# Reading the edits to a minibinder against a nuclear transport factor 2 family protein

The target is a nuclear transport factor 2 family protein from Actinomycetes.

Target sequence: MTPDEFPAVFAEGWALPKPDAFLDRFLPLIHGEAVFSQPMFPDAHGIAEIEEMFRRLFTLFPDMALAVRHSAVQGNIVFIESDCTAVLGRKPVRFRVCDRFVLASGTIRARRSFSDPLPVLLAGLRRPSSWPRLVRSRVG

Starting binder sequence: SQALRAQFEKDKKADNALLQKEFDKVVAAHPLKNDPKYLFLGRAALSTMKSYFTNGLKLKLQTALDAEKARKKAKGEPS

Predicted structure:
Amino acid sequence: MTPDEFPAVFAEGWALPKPDAFLDRFLPLIHGEAVFSQPMFPDAHGIAEIEEMFRRLFTLFPDMALAVRHSAVQGNIVFIESDCTAVLGRKPVRFRVCDRFVLASGTIRARRSFSDPLPVLLAGLRRPSSWPRLVRSRVG
Amino acid sequence: SQALRAQFEKDKKADNALLQKEFDKVVAAHPLKNDPKYLFLGRAALSTMKSYFTNGLKLKLQTALDAEKARKKAKGEPS
């Protein structure tokens, strides 16, 4: 998998059912010592922690979807800007995500996700029907 | 640096206060405001949100610390 191929691979994987099909697609593409950094969860080091982080994310947002808007490739660095949609407390939430990937030897070596979680999490706090999923997402 | 870590603690307190204030408003307006099960679930959700915001601040702190270290290395300053 080359850097130029990765935006399409990313988009196809995010279209898959979550969490199991999504993880089955992406985990084989991730280097065993990769680091994923994102706003809501601690840095995830290696396959086991990365899987746990995504399972926590999809506990909170089981229907989360990304629609790729733009991508840019510079050497082994891939940037992907996406529109994120999900449902929280029976209402839609929408936010922009930018992901920076470092690829090496056909695998993902690092990801840093950029988004603003504050408006989404405040919406969750204001919608008590979201509280059970919020609590469950703490443990995965 | 010490200054960046102090700012992190200040931001964490501000975020926690904002979340607490919003939680209190939601509970006060809710028909179940006196239901112990509702309140227990709500406090657990609030604690989870405080943790998620703190994790975001930790990521911002680490990014700032890395940037400071890179600037000092580029200028030949002690780290």

All structures and outcomes here are computed predictions, untested by experiment.

## p.Glu22Leu and p.Phe23Val

What happens when the binder's first helix takes p.Glu22Leu and p.Phe23Val together? The pair is predicted to impair binding severely relative to the parent, the best design so far, which remains the starting sequence.

In the parent, Glu22 lies against target Leu122 and forms a salt bridge with target Arg126, while Phe23 rests on target Leu125 and Trp131. Leucine cannot pair with a charge, and valine has less reach than phenylalanine. Either loss could matter, but the mutant cannot be placed reliably on the target, so its contacts are unknown.

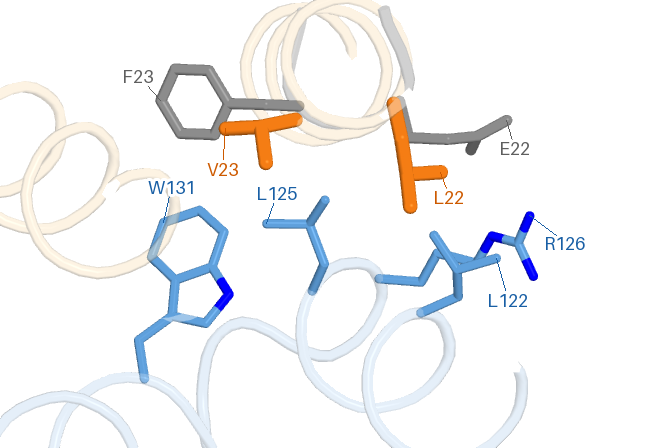
The edits p.Glu22Leu and p.Phe23Val are overlaid on the parent's pose, with old side chains gray, new ones orange, and target Leu122, Leu125, Arg126 and Trp131 blue. The close-ups each come from a single predicted structure, whose polar contacts are dashed; the text goes by what most predictions agree on, which may be fewer bonds.

## p.Gly42Leu

How does the second helix respond to p.Gly42Leu? This edit is predicted to impair binding greatly and is dropped. Binder Gly42 only grazes target Trp131, and with leucine no dependable bound arrangement emerges. Glycine's likely contribution is space: having no side chain, it may let the helix approach the bulky tryptophan ring.

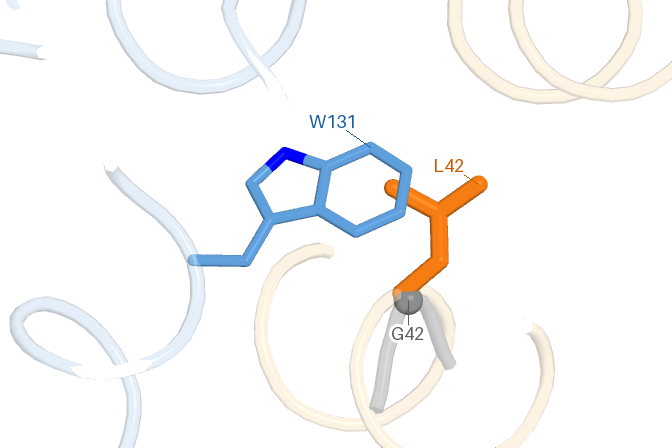
The edit p.Gly42Leu is overlaid on the parent's pose beside target Trp131.

## p.Asn55Asp and p.Gly56Glu

What follows from p.Asn55Asp and p.Gly56Glu, neighbouring acids farther along that helix? They are predicted to impair binding, and the parent stays.

Binder Asn55 hydrogen-bonds to the backbone of target Met40 and lies against Met40, Phe41 and Pro42, while binder Gly56 shares a backbone hydrogen bond with target Pro39. In the mutant, Asp55 instead forms a salt bridge with target Arg138, and Glu56 merely skims the loop. Binder Tyr52 also loses its bonds to the target backbone. The new charge pair apparently cannot repay these losses.

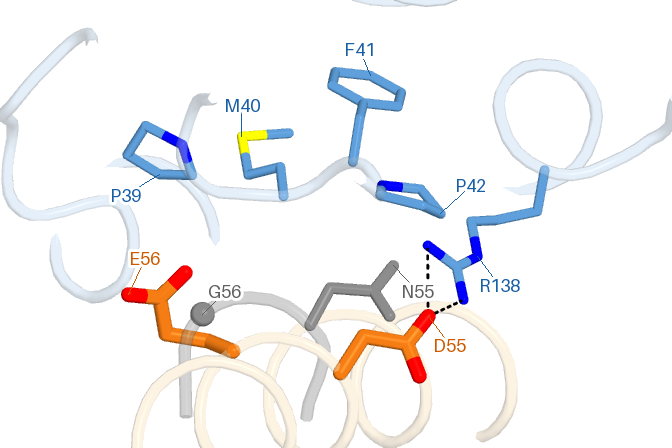
The edits p.Asn55Asp and p.Gly56Glu appear with target Pro39, Met40, Phe41, Pro42 and Arg138.

## p.Leu19Arg

And a positive charge in the first helix, through p.Leu19Arg? It is predicted to impair binding and is set aside. Binder Leu19 lightly touches target Leu122 and Leu125; arginine does likewise and also brushes Leu118. However, binder Glu22 loses its salt bridge to target Arg126, and binder Val26 leaves target Pro128. The charge may sit poorly among leucines, or compete for Glu22.

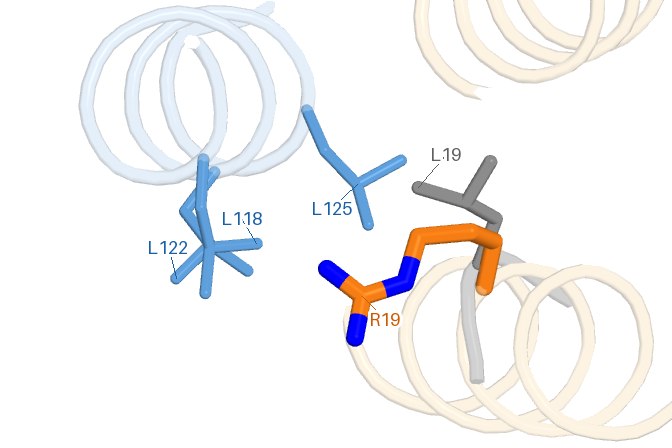
The edit p.Leu19Arg is shown with target Leu118, Leu122 and Leu125.

## p.Phe23Ser

What does p.Phe23Ser do, exchanging a ring for a small polar group? Predicted binding is about the same, and the parent is kept. Binder Ser23 gives up target Trp131 and scarcely reaches Leu125, and binder Ala45 loses target Leu134. Although the phenylalanine looks well placed, it seems dispensable here. That casts suspicion on p.Glu22Leu in the first mutant, though serine is an imperfect guide to valine.

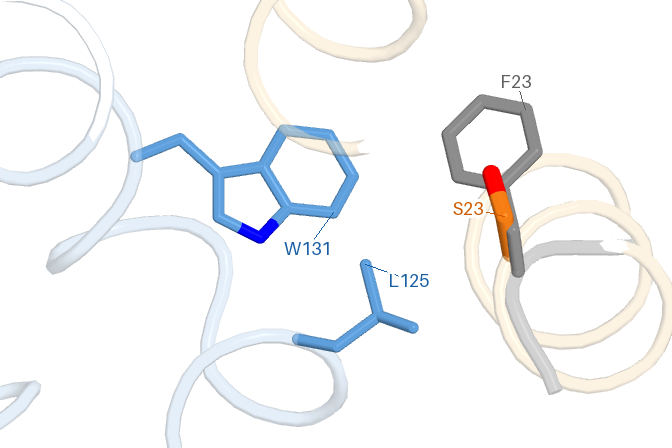
The edit p.Phe23Ser appears beside target Leu125 and Trp131.

## p.Tyr38Ile and p.Ser47Tyr

Suppose the second helix loses one tyrosine and gains another, with p.Tyr38Ile and p.Ser47Tyr? Little change in binding is predicted, and neither edit is retained.

Binder Tyr38 leans on target Pro128 and Trp131, whereas isoleucine only grazes Trp131, and binder His30 now meets the proline. Binder Tyr47 lies against target Arg138, replacing serine's hydrogen bonds to it. The gains may offset the losses, or both sites may simply matter little.

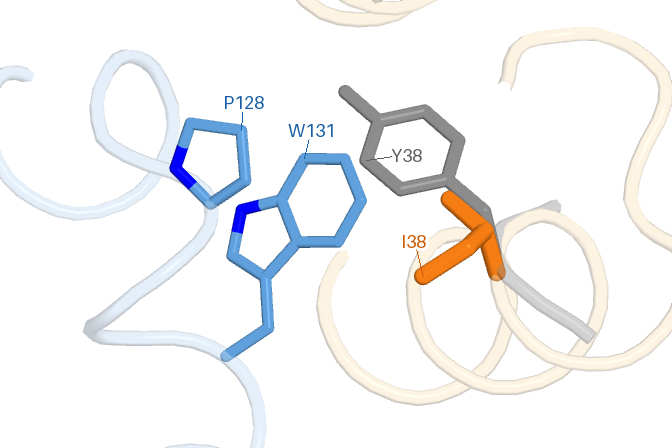
The edit p.Tyr38Ile is drawn with target Pro128 and Trp131.

## p.Leu19Val

How does position 19 fare with p.Leu19Val? The edit is predicted to leave binding essentially unchanged, so the parent stands. Valine keeps a faint contact with target Leu125 but falls short of Leu122. Elsewhere, target Leu134 trades binder Ala45 for Thr48 and Tyr52. Set beside arginine, this suggests that the position tolerates a smaller hydrophobic group more readily than a long, charged one.

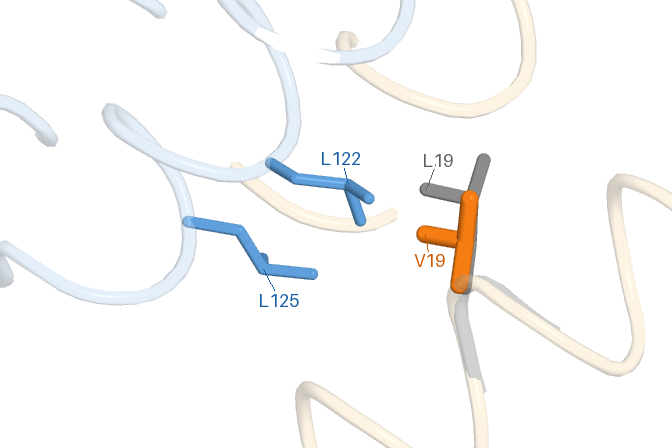
The edit p.Leu19Val is shown near target Leu122 and Leu125.

## p.Met49Ile

What about p.Met49Ile, one hydrophobic residue for another in the second helix? It is predicted to improve binding, and this mutant becomes the parent.

Both side chains nestle against target Leu121, Leu125 and Leu134, so their partners alone do not explain the gain. Isoleucine is branched and less flexible, and may fill this leucine patch while giving up less freedom of movement. Binder Glu22 also settles against target Leu125 and Arg126, while binder Ala45 loses target Leu134.

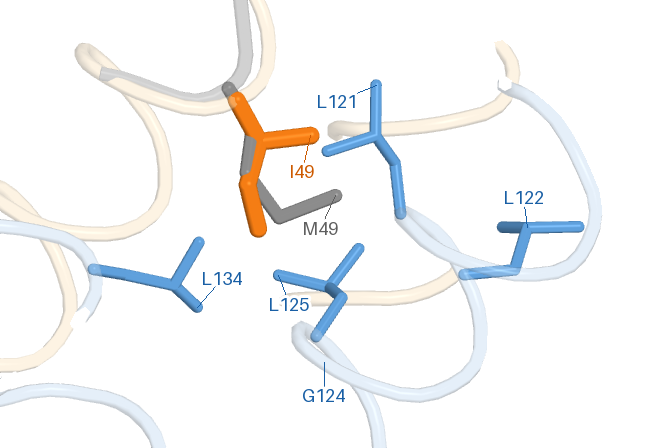
The edit p.Met49Ile appears among target Leu121, Leu122, Gly124, Leu125 and Leu134.

## p.Phe23Asp and p.Leu59Phe

Where do p.Phe23Asp and p.Leu59Phe, one in each helix, take the new parent? They are predicted to impair binding sharply, and both are discarded.

Binder Phe23 covers target Leu125 and Trp131, and binder Leu59 fits against target Ser37, Gln38, Pro39 and Arg112. The mutant yields no trustworthy complex. Aspartate might be costly beside a hydrophobic surface where neutral serine is tolerated, or the rigid ring at position 59 might crowd its site; the pair cannot tell us which.

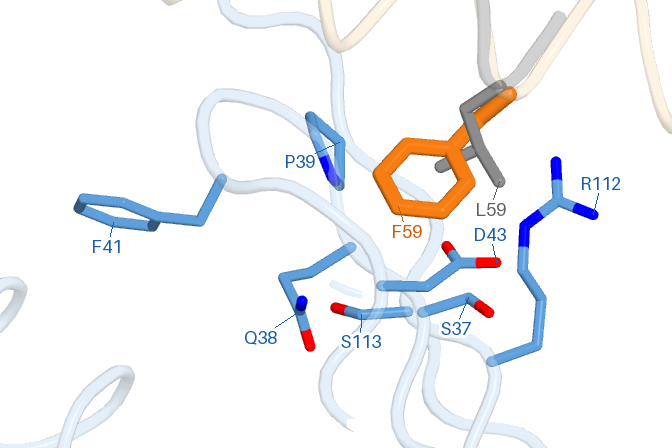
The edit p.Leu59Phe is overlaid on the parent's pose near target residues including Ser37, Gln38, Pro39 and Arg112.

## p.Phe23Tyr and p.Tyr38Arg

What would you expect of p.Phe23Tyr with p.Tyr38Arg? The combination is predicted to impair binding severely and goes no further. Both original binder residues contact target Trp131, and the mutant's placement is too uncertain to read. Earlier mutants tolerate smaller, uncharged residues at each position, so the added hydroxyl or charge may be the difficulty, though neither is tested alone.

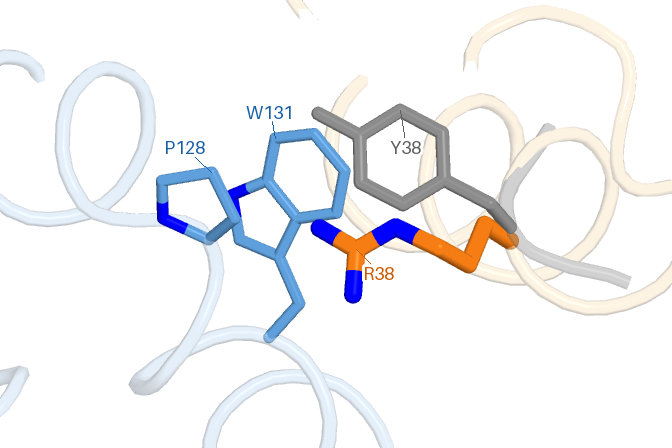
The edit p.Tyr38Arg is overlaid on the parent's pose beside target Pro128 and Trp131.

## p.Ala44Gln

What comes of lengthening a second-helix side chain with p.Ala44Gln? Predicted binding holds roughly steady, and alanine stays. Either residue touches target Val135, and binder His30 picks up target Pro128. Glutamine's amide finds no hydrogen-bond partner on the target, which may be why its extra length adds little.

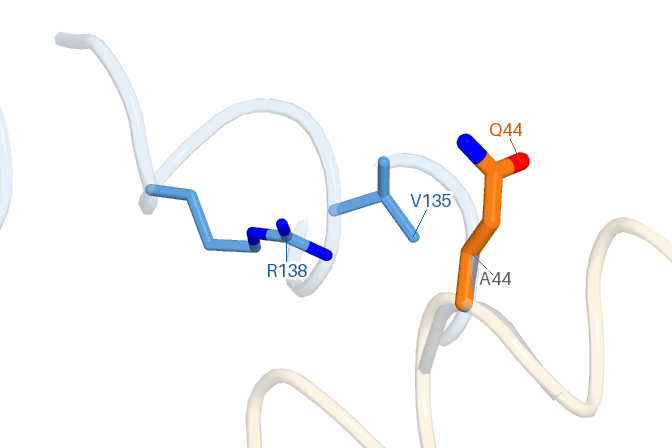
The edit p.Ala44Gln is drawn with target Val135 and Arg138.

## p.Asp15Thr and p.Phe53Ala

How do p.Asp15Thr in the first helix and p.Phe53Ala in the second work out? Together they are predicted to improve binding, and both join Ile49 in the parent.

Binder Asp15 has no lasting target contact, whereas threonine just reaches target Leu118. Binder Phe53 lies across target Pro117, Leu118 and Leu121, but alanine only brushes Leu121. Meanwhile, binder Leu19 closes on target Leu122, and binder Asn55 lets go of target Phe41 and Pro42. Removing the ring may let the helices seat differently, or removing a charge near leucine may help. Neither edit can be credited separately.

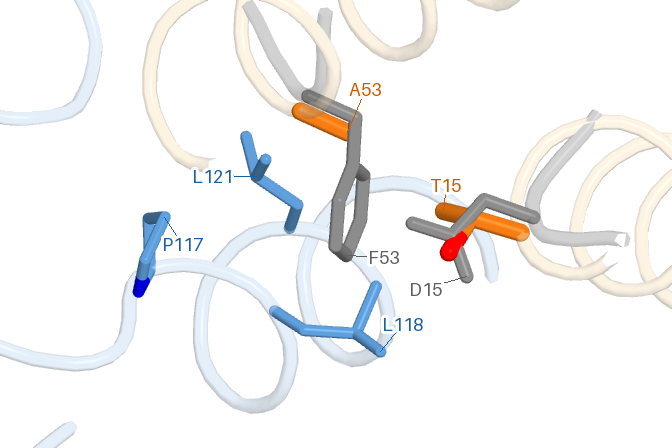
The edits p.Asp15Thr and p.Phe53Ala appear with target Pro117, Leu118 and Leu121.

## p.Thr48Trp and p.Tyr52Trp

What of tryptophans one helical turn apart, p.Thr48Trp and p.Tyr52Trp? These are predicted to impair binding and are not kept.

Binder Trp48 still meets target Arg138 but lacks threonine's hydrogen bond. Binder Trp52 retains target Met40, Phe41 and Leu121 and adds Leu60 and Leu134, yet forfeits tyrosine's hydrogen bonds to target Ser137 and the backbone of Ser137 and Arg138. Binder Ser47 loses its bond to that arginine too. Extra hydrophobic surface seems a poor substitute for this polar network.

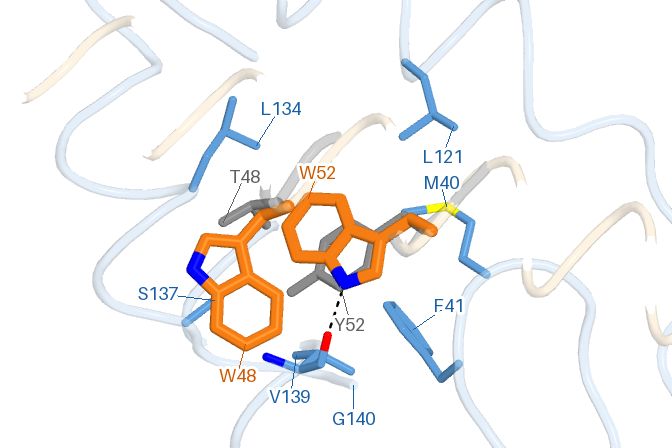
The edits p.Thr48Trp and p.Tyr52Trp are shown with target residues including Met40, Phe41, Leu121, Leu134 and Ser137.

## p.Ser47Gln and p.Gly56Ser

How does the second helix take p.Ser47Gln and p.Gly56Ser? No appreciable change in binding is predicted, so the parent remains.

Binder Gln47 loses serine's hydrogen bond to target Arg138, and binder Thr48 and Tyr52 lose theirs to the same residue. Binder Ser56 exchanges glycine's backbone bond with target Pro39 for a bond to the Met40 backbone, while resting against target Pro39 and Pro117. A small, neutral side chain evidently fits beside this loop.

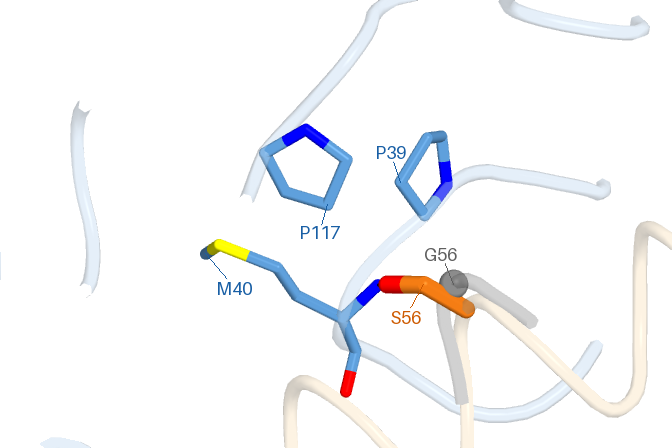
The edit p.Gly56Ser appears beside target Pro39, Met40 and Pro117.

## p.Phe23Val and p.Val26Glu

Back in the first helix, what do p.Phe23Val and p.Val26Glu bring? They are predicted to impair binding and are left behind.

Binder Val23 keeps target Leu125 but loses Trp131. Binder Glu26 meets target Arg126, Pro128 and Trp131, just as valine does, without forming a salt bridge, and binder Glu22 sits less snugly against the target. Since serine is tolerated at position 23 in an earlier parent, the unpaired charge at 26 is a plausible cause, although valine's poor fit to helices could also count at 23.

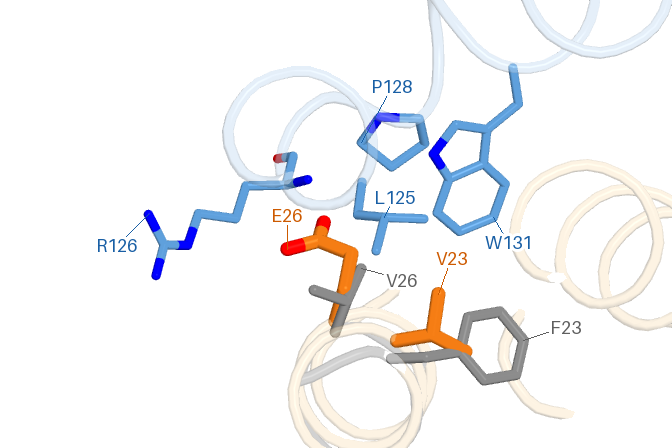
The edits p.Phe23Val and p.Val26Glu are drawn with target Leu125, Arg126, Pro128 and Trp131.

## p.Ser47Gln

What does p.Ser47Gln do by itself? It is predicted to leave binding much as it is, and is not adopted. Glutamine again makes no steady target contact, and the hydrogen bonds from binder positions 47, 48 and 52 to target Arg138 disappear. With no second edit to compensate, those bonds look expendable. The tryptophan mutant may therefore suffer more from bulk or from losing its bonds to target Ser137.

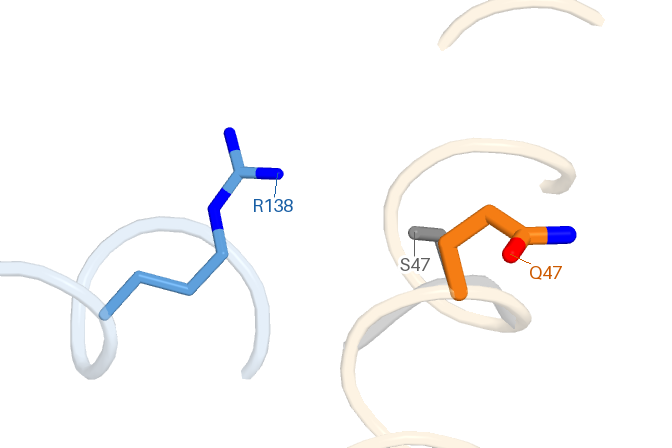
The edit p.Ser47Gln is shown next to target Arg138.

## p.Thr15Tyr and p.Ala44Tyr

What if each helix gains a ring, through p.Thr15Tyr and p.Ala44Tyr? Predicted binding hardly moves, and the parent is unchanged. Binder Tyr15 makes fuller contact with target Leu118 than threonine does, and binder Tyr44 keeps target Val135 while adding Arg138. Both positions appear to have room, but filling it brings no evident benefit.

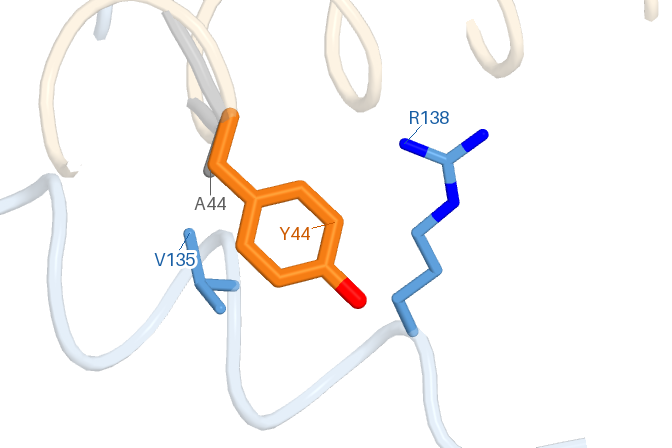
The edit p.Ala44Tyr appears with target Val135 and Arg138.

## p.Asn55Ser

How does a shorter polar residue fare in p.Asn55Ser? The predicted effect on binding is about neutral, and asparagine stays. Binder Ser55 still touches target Met40 but lacks the hydrogen bond to its backbone, and binder Thr48 loses its bond to target Arg138. Losing the Met40 bond alone thus seems unlikely to explain the earlier acidic pair, leaving charge or the bulk of Glu56 as candidates.

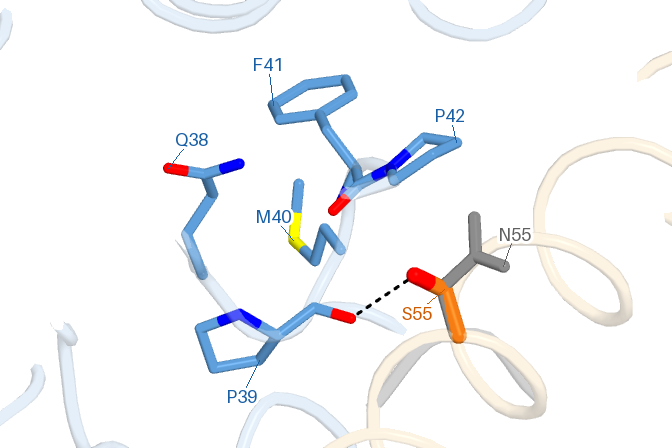
The edit p.Asn55Ser is drawn beside target Gln38, Pro39, Met40, Phe41 and Pro42.

## p.Ala45Met

What results from a longer hydrophobic side chain in the second helix, p.Ala45Met? Binding is predicted to stay about level, and the edit is not carried forward. Binder Ala45 touches target Trp131, and methionine extends that contact to Leu125 and Leu134, while binder Val26 also gains target Leu125. The contacts do not explain why this wider coverage earns nothing.

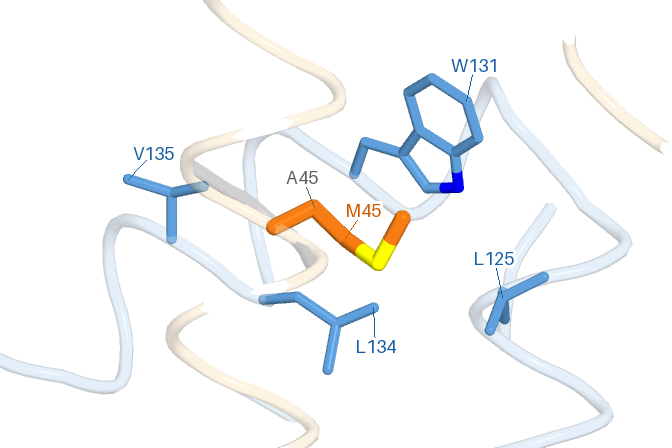
The edit p.Ala45Met is shown among target Leu125, Trp131, Leu134 and Val135.

## What does this target want from a binder?

The best design carries p.Asp15Thr, p.Met49Ile and p.Phe53Ala, which together are predicted to improve binding greatly over the start.

Final binder sequence: SQALRAQFEKDKKATNALLQKEFDKVVAAHPLKNDPKYLFLGRAALSTIKSYATNGLKLKLQTALDAEKARKKAKGEPS

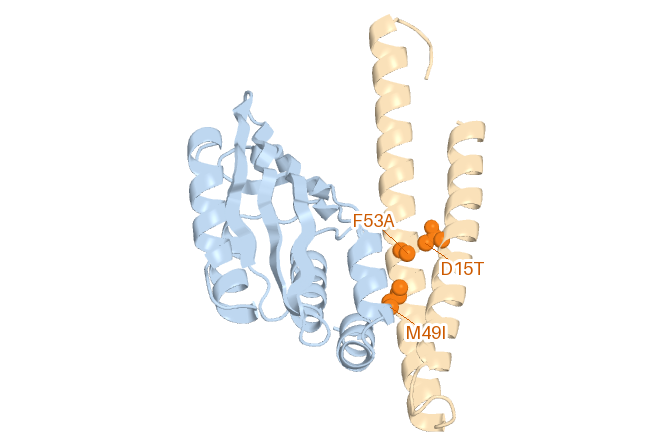
The whole final complex shows the target in pale blue, the binder in pale orange, and the side chains from p.Asp15Thr, p.Met49Ile and p.Phe53Ala as orange spheres.

The predictions favor a closely fitted hydrophobic face across both binder helices. Isoleucine is preferred to methionine at position 49, against target Leu121, Leu125 and Leu134. Binder Leu19, Phe23, Val26, Tyr38, Leu41 and Ala45 cover the target from Leu122 to Pro132, with Gly42 apparently leaving room for target Trp131. Binder Thr15 and Ala53 are favored as a pair.

Around that face, the favored design keeps acidic Glu22 opposite target Arg126, and Tyr52, whose ring meets target Met40 and Phe41 while it hydrogen-bonds to Ser137. Small, neutral residues at binder positions 55 and 56 suit the target's Pro39 loop. Binder Leu59 lies alongside it, and binder Asp66 forms a salt bridge with target Arg112.

The predictions argue against leucine at binder position 42 and arginine at 19. Less certainly, because the edits come in pairs, they disfavor new charges near target Trp131 or the Pro39 loop, loss of binder Glu22, tyrosine at 23, tryptophans at 48 and 52, and phenylalanine at 59. Binder positions 44, 45 and 47 accept larger residues without predicted gain, so fit appears to count for more than added contact.